Scientist: The target is a MobA-like NTP transferase domain-containing protein from Streptosporangiales.

Target sequence: MLTRVVAVLVTPGMAGAAPPGVDPAEFLTAMAEDTYEMIAGLELVRPVILSAGVPGLAEIAWPGTPVLPIGSPTGAFAALAALSEARADEAGPDEARADEARADEAGADEAGAETADEAVVVSGDAPDLPPLLIGKLFRELGRANLAVCPAEGGGAVAVAARLPVPGWAAPDLDEPDVVAAMRRRAPGPRMVATGPGWHRLRKPEDVTRLDPGLEGWDNTRALLM

Starting minibinder: MNVVEVKEKLKKMNKEEIKEFLKTFPEDVYEFLIRLFARHPDQYFGRFDDPEKFLEELKEVRK

Backbone model:
Amino acid sequence: MLTRVVAVLVTPGMAGAAPPGVDPAEFLTAMAEDTYEMIAGLELVRPVILSAGVPGLAEIAWPGTPVLPIGSPTGAFAALAALSEARADEAGPDEARADEARADEAGADEAGAETADEAVVVSGDAPDLPPLLIGKLFRELGRANLAVCPAEGGGAVAVAARLPVPGWAAPDLDEPDVVAAMRRRAPGPRMVATGPGWHRLRKPEDVTRLDPGLEGWDNTRALLM
Amino acid sequence: MNVVEVKEKLKKMNKEEIKEFLKTFPEDVYEFLIRLFARHPDQYFGRFDDPEKFLEELKEVRK
Repeated sequence: MLTRVVAVLVTPGMAGAAPPGVDPAEFLTAMAEDTYEMIAGLELVRPVILSAGVPGLAEIAWPGTPVLPIGSPTGAFAALAALSEARADEAGPDEARADEARADEAGADEAGAETADEAVVVSGDAPDLPPLLIGKLFRELGRANLAVCPAEGGGAVAVAARLPVPGWAAPDLDEPDVVAAMRRRAPGPRMVATGPGWHRLRKPEDVTRLDPGLEGWDNTRALLM
Repeated sequence: MNVVEVKEKLKKMNKEEIKEFLKTFPEDVYEFLIRLFARHPDQYFGRFDDPEKFLEELKEVRK
């Protein structure tokens, strides 16, 4: 069974997209919440939040969602790999007051399948990212080790990888030409695929990229009205 | 159940159905939902006459 994790990566610099008159911390939280809600609605995906120095993100997460602090945005996939290993170890047989833990774990059966085979890291400043684009990235992993949703203006909106991530990849959503950089490090051809691109909100004027007719960015929308 | 499923179900419920629905959740999920609604009462309950008053009613359904 193929197991998938999708994580929202949230960094303090993303608050810079807040338009005049909007509190930057509130705007960042709203964007992260919209992005999290999108990934939390994906079928057969374990949602995760990765916090690279942003407080308070547990408030937006449905109980039981891992909210993991990381020291640097480039450590995102390592944190997801560590999460998968820890879950496999915790599925150990014992005793352990399984009575209470089992009530919560209708997923005790899932413990054996919880090692993730694939992961996607999504930037938290893309509150209108369509879930379809995540599905396309997973599809690319059928023939590539990594797949990138490029960001307009440079970097990536999301990077998907088969786990474990090869050491040469060093995925970085903020690398200006992340696809070319990873391809230069790749030991062979066709190991890094590109899916359709999208936009990130990095500057106040980027909010004009949000289409009022689109659904899925309700929390960000509320701060712009 | 996830937050998207909750949002979709709430759209189809009247006030009494919502009160009964919230009683079905574990305490930690209920408390999360109350905080979620408090951040955006119009988003969740703007179709009702007084979303803030309804939220206060929802805070009492488990007391």

All structures and binding outcomes here are computed predictions, not measurements.

Binder Met1 grazes target Trp62, and binder His40 hydrogen-bonds to target Asn219. True or false: M1W with H40F weakens predicted binding.

Colleague: True, greatly. The mutant has no reliable modelled pose. Losing the hydrogen bond may matter, but the mutations' effects can't be separated.

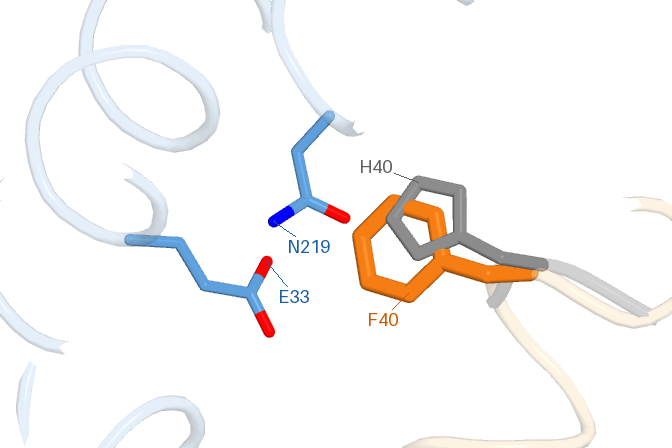
H40F overlaid on the earlier pose near target Glu33 and Asn219, with the old side chain gray, the new orange and target residues blue. Each close-up shows one of several predicted models, with close polar atoms joined by dashes; a bond that most other predictions lack is treated as absent in the text.

Scientist: Binder Leu33 lightly touches target Trp62. How does L33K compare with the incumbent in predicted affinity?

Colleague: It falls far short, with no dependable pose. A charge probably suits this spot beside an aromatic ring poorly.

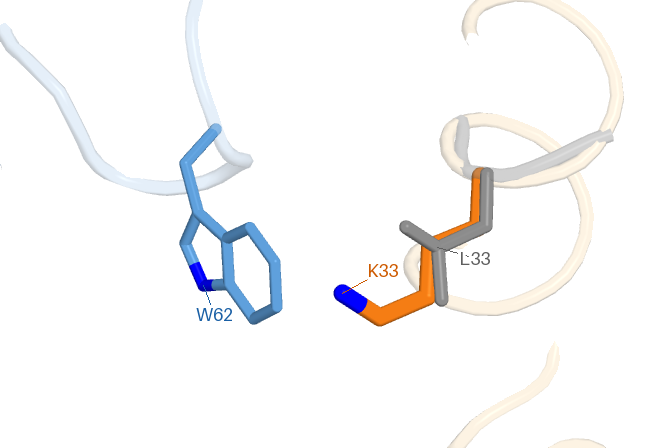
L33K overlaid on the earlier pose, with target Trp62.

Scientist: Binder Lys7 forms salt bridges with target Glu37 and Asp218. Would K7Q improve our hit?

Colleague: No, it's a large predicted setback, leaving the pose uncertain. Neutral glutamine can't form salt bridges, which suggests the charge matters.

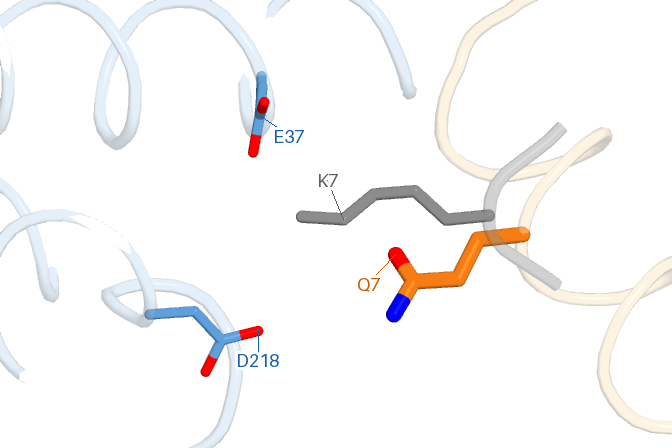
K7Q, with target Glu37 and Asp218.

Scientist: If H40W replaces the histidine bonded to target Asn219, does the binder hold on differently?

Colleague: Yes, its predicted hold is far weaker. The tryptophan lies against target Ala30, Asn219, Ala222 and Leu223 and hydrogen-bonds to Glu33, while binder Gln43 meets target Asp218. These added contacts don't explain the loss.

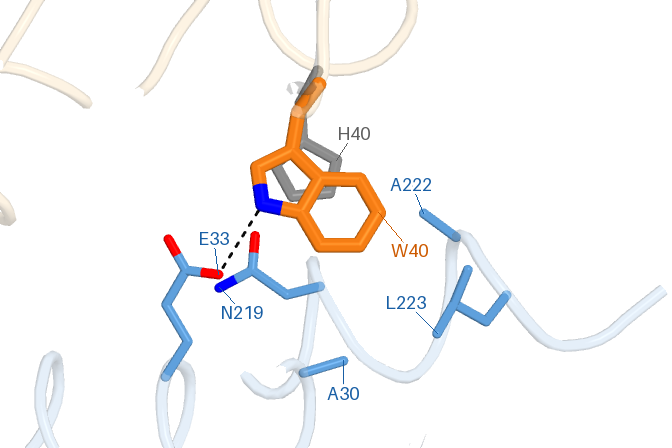
H40W, with target Ala30, Glu33, Asn219, Ala222 and Leu223.

Scientist: Binder Arg39 makes a salt bridge to target Glu33 and a hydrogen bond to Glu59's backbone. Claim: R39S binds better. Agree?

Colleague: Disagree; predicted binding is far worse, without a trustworthy pose. Serine presumably lacks the necessary reach and charge.

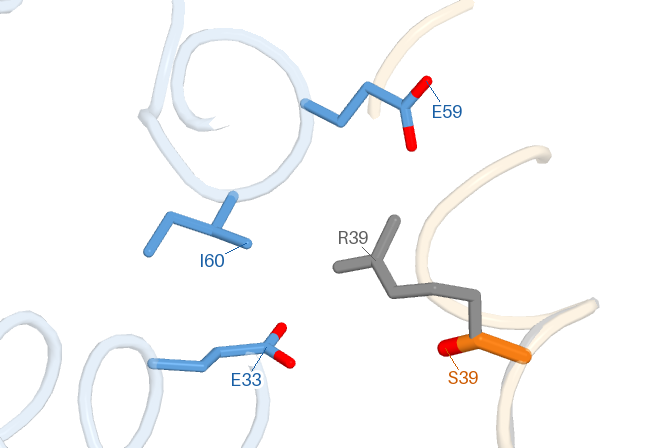
R39S overlaid on the earlier pose, with target Glu33, Glu59 and Ile60.

Scientist: Binder Leu36, in the third helix, brushes target Glu33. Is L36K an upgrade?

Colleague: Yes, a predicted upgrade, and the new incumbent. Lys36 forms salt bridges with target Glu33 and Glu37, and binder His40 settles against target Ala222. Pairing with those acids apparently outweighs losing hydrogen bonds from binder Arg39, His40 and Gln43.

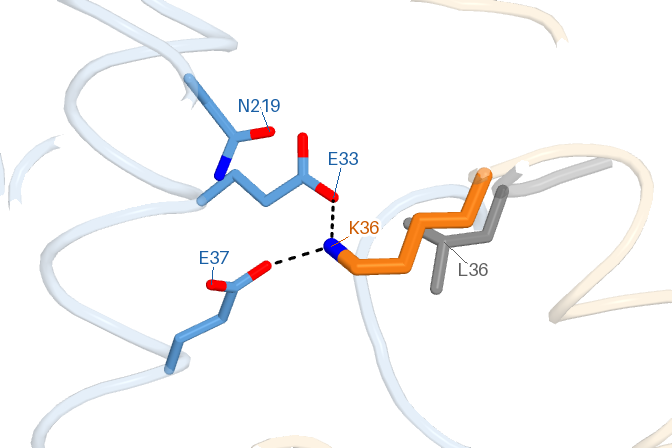
L36K, with target Glu33, Glu37 and Asn219.

Scientist: True or false: K36T, replacing the lysine between those glutamates, weakens predicted binding.

Colleague: True. Threonine only skims target Glu33. Binder Arg39 regains its backbone hydrogen bond and His40 bonds to target Glu33, but these seem poor substitutes for the salt bridges.

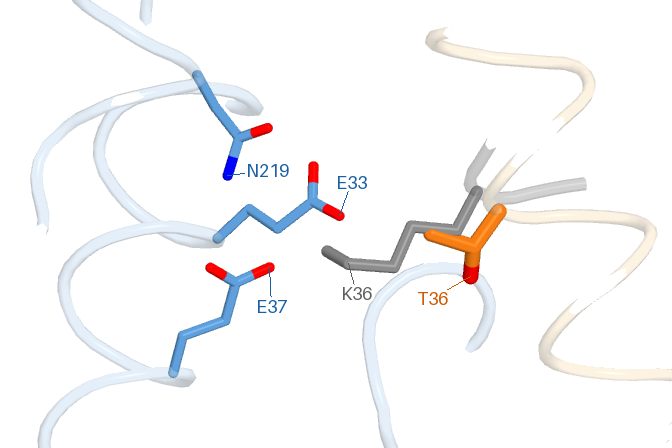
K36T, with target Glu33, Glu37 and Asn219.

Scientist: Binder Asn2, in the opening loop, grazes target Ala40, Gly41 and Trp62. How does N2K compare with the incumbent?

Colleague: Its predicted affinity falls short. Lysine rests on target Gly41 and hydrogen-bonds to Leu42's backbone, but binder Val4 loses its contact with Gly41, which may offset the gain.

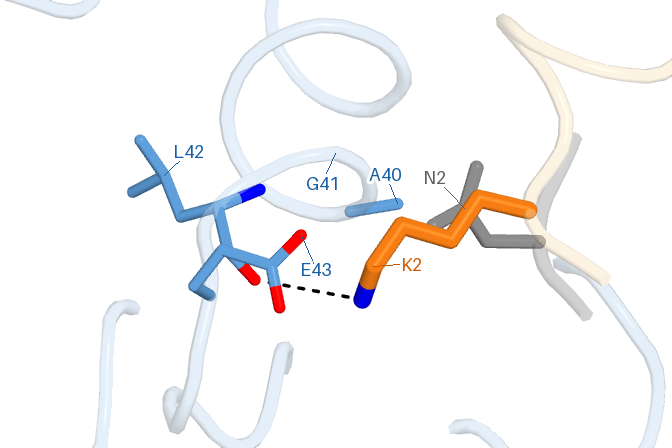
N2K, with target Ala40, Gly41, Leu42 and Glu43.

Scientist: Binder Arg39 still pairs with target Glu33. Would R39F improve our hit?

Colleague: No, it's a major predicted setback. Phenylalanine finds no lasting contact, and binder His40 leaves target Ala222. With serine also faring badly, bulk seems no replacement for charge.

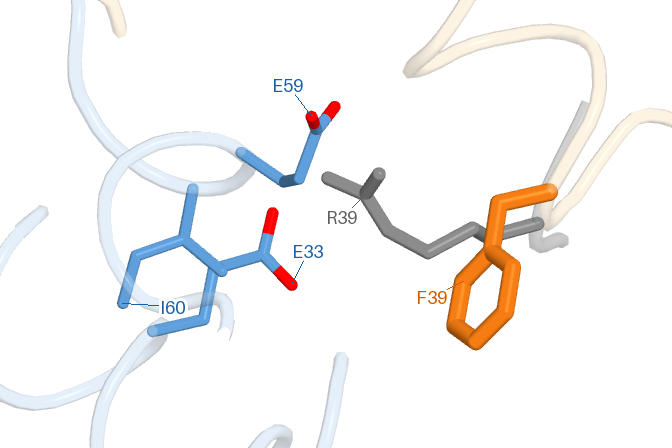
R39F, with target Glu33, Glu59 and Ile60.

Scientist: Binder Val3 sits against target Glu37 and Trp62, and binder Asp28 against target Pro63. Does V3Q with D28E change the hold?

Colleague: Yes, the modelled hold loosens. Gln3 touches target Tyr36 and Trp62, and Glu28 stays on Pro63, but binder Val29 loses that proline. The longer side chains may disturb the packing despite hydrogen bonds gained elsewhere; neither can be blamed individually.

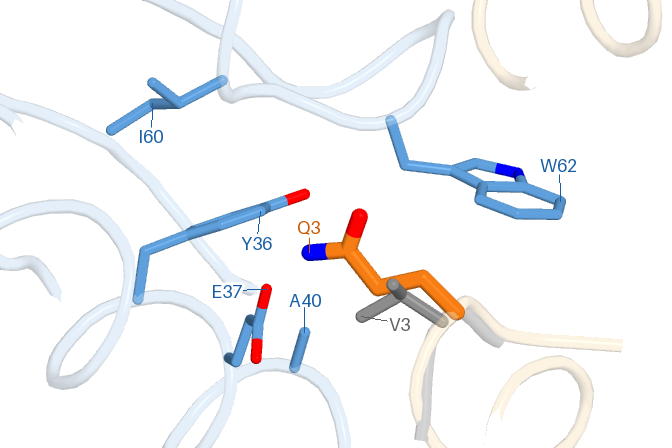
V3Q, with target Tyr36, Glu37, Ala40, Ile60 and Trp62.

Scientist: Back to binder Asn2, lightly touching target Ala40, Gly41 and Trp62. Claim: N2V binds better. Agree?

Colleague: Disagree; it's predicted to bind far worse. Valine keeps those faint contacts, and binder Val4 again loses target Gly41. Asparagine may help shape the start of the first helix, as it often does in proteins.

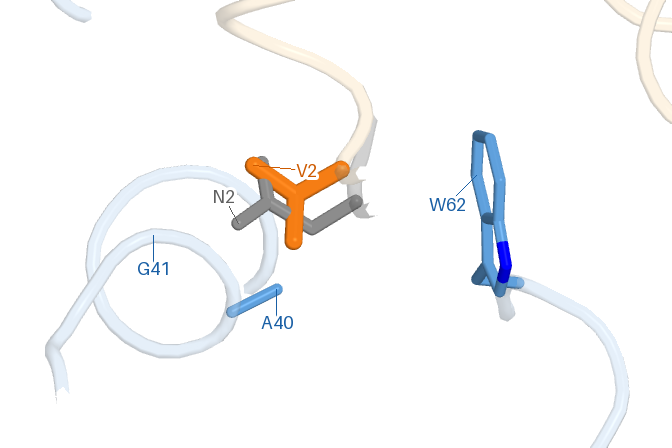
N2V, with target Ala40, Gly41 and Trp62.

Scientist: Binder His40 lies against target Ala222, and binder Gln43 against target Asp218. Is H40R with Q43L an upgrade?

Colleague: Yes, predicted binding improves, making this the incumbent. Arg40 lightly touches target Glu26, Ala30, Asn219, Ala222 and Leu223, while Leu43 keeps the Asp218 contact. Extra positive charge may suit this acidic surface, but no new salt bridge appears, and neither mutation earns credit alone.

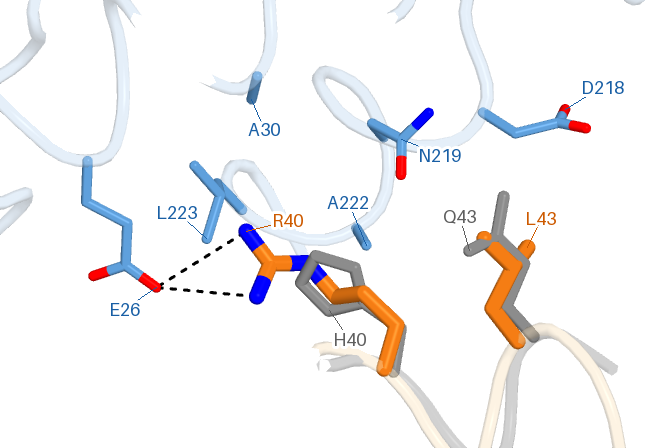
H40R and Q43L, with target Glu26, Ala30, Asp218, Asn219, Ala222 and Leu223.

Scientist: Binder Met1 brushes target Trp62, and binder Asp28 rests on target Pro63. True or false: M1Y with D28S weakens predicted binding.

Colleague: False; it hardly shifts, so the incumbent stays. Tyr1 lies against Trp62, while Ser28 only grazes Pro63. Binder Asn2 and Val3 gain contacts, but Lys7 loses its bridge to target Asp218 and binder Val29 leaves target Trp62. Gains and losses may cancel.

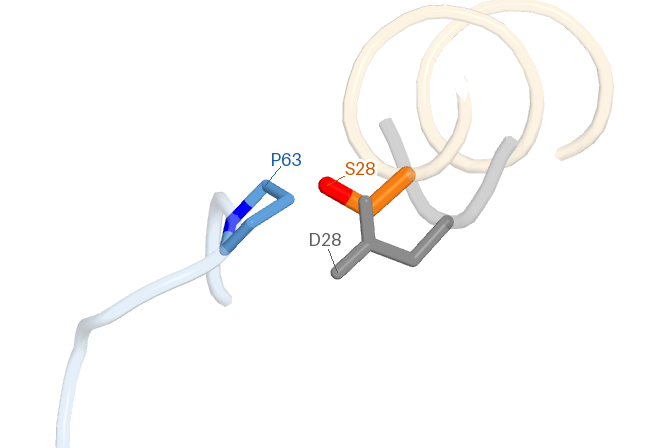
D28S, with target Pro63.

Scientist: Binder Glu27 and Asp42 have no persistent target contacts. How does E27N with D42H compare?

Colleague: It closely matches the incumbent's predicted affinity and isn't kept. Neither replacement engages the target, probably explaining the indifference, although binder Lys7 adds packing against target Glu37.

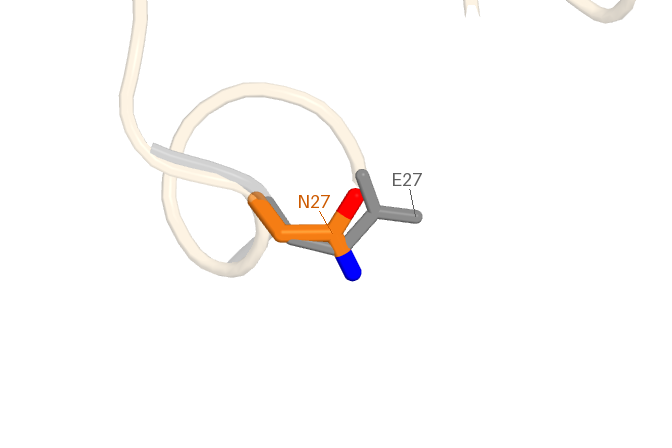
E27N, with no target residue near enough to draw.

Scientist: Binder Asn2 skims target Ala40, Gly41 and Trp62, and binder Leu43 leans on target Asp218. Would N2V with L43A improve our hit?

Colleague: No, it's a large predicted setback. Val2 sits against target Gly41, while Ala43 leaves Asp218 and just reaches Ala222. N2V was already damaging alone, so alanine's share is unclear.

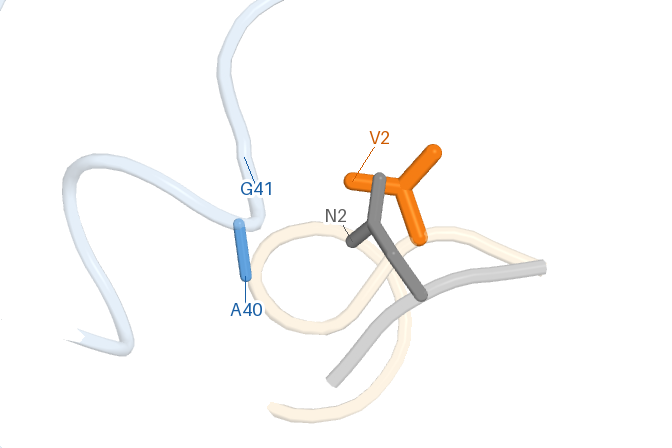
N2V, with target Ala40 and Gly41.

Scientist: Binder Leu33 has its slight contact with target Trp62. Does L33A change the hold?

Colleague: Yes, the predicted hold weakens. Alanine makes no consistent target contact. Together with L33K, this suggests a sizeable hydrophobic side chain is useful, perhaps also supporting the binder's fold.

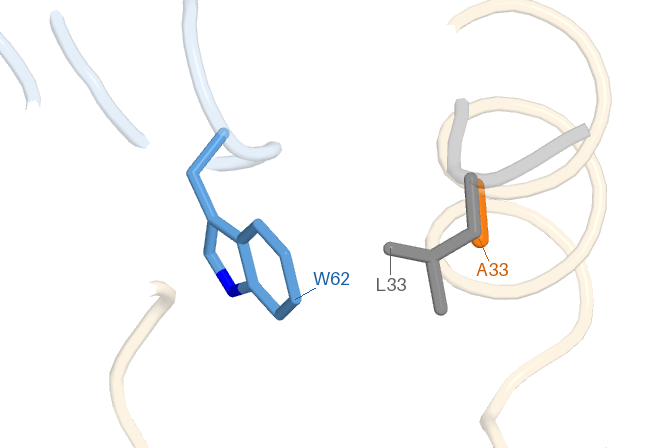
L33A, with target Trp62.

Scientist: Binder Val4 rests on target Gly41, and binder Leu43 on target Asp218. Claim: V4Y with L43R binds better. Agree?

Colleague: Disagree; predicted binding is far worse. Tyr4 stays on Gly41, while Arg43 touches and hydrogen-bonds to target Asn219 instead of pairing with Asp218. The contacts don't explain so large a drop or show which mutation causes it.

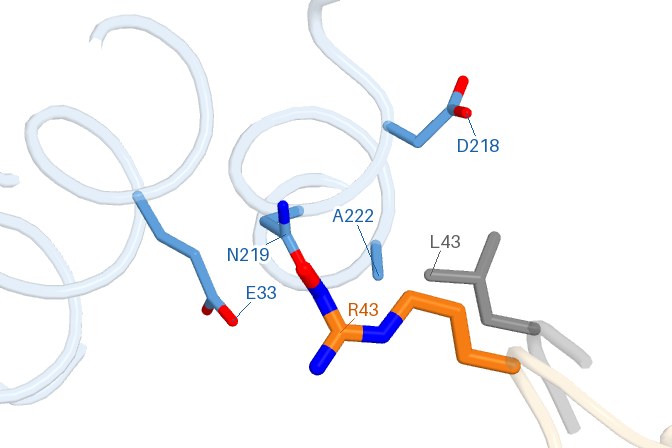
L43R, with target Glu33, Asp218, Asn219 and Ala222.

Scientist: Which design comes out best, and what does this target want?

Colleague: The best carries L36K, H40R and Q43L. It has a confidently modelled interface and is predicted to bind far better than the start.

Final sequence: MNVVEVKEKLKKMNKEEIKEFLKTFPEDVYEFLIRKFARRPDLYFGRFDDPEKFLEELKEVRK

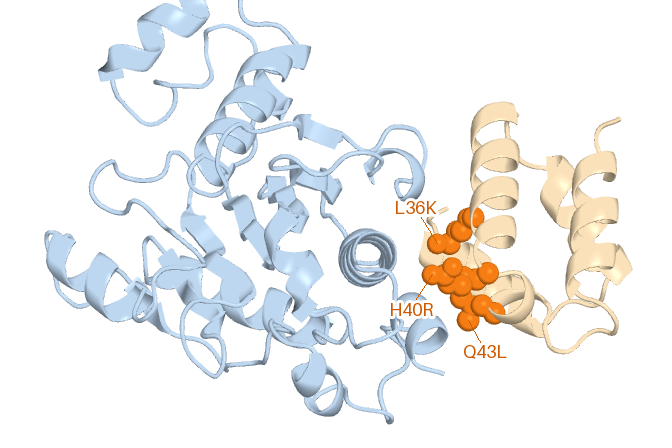
The final complex, target pale blue and binder pale orange, with side chains that differ from the start as orange spheres.

Colleague: The predictions favor long, positive side chains facing the target's acids: binder Lys7 with target Glu37 and Asp218, Lys36 with Glu33 and Glu37, and Arg39 with Glu33. Every neutral replacement tried there lowers predicted binding.

They also favor retaining the hydrophobic cover around target Trp62 and Pro63, supplied by binder Val3, Val6, Val29 and Phe32, with Leu33 alongside, though of these only Leu33 is tested alone. Keep binder Asn2 and Val4 near target Gly41, and Arg40 and Leu43 as a pair. Binder positions 1, 27, 28 and 42 tolerate some paired changes without predicted gain.

Avoid aromatics at binder positions 39 and 40, lysine or alanine at 33, and lysine or valine at 2. Added contacts alone aren't enough, and positive charge is most clearly favored where it meets an acidic partner.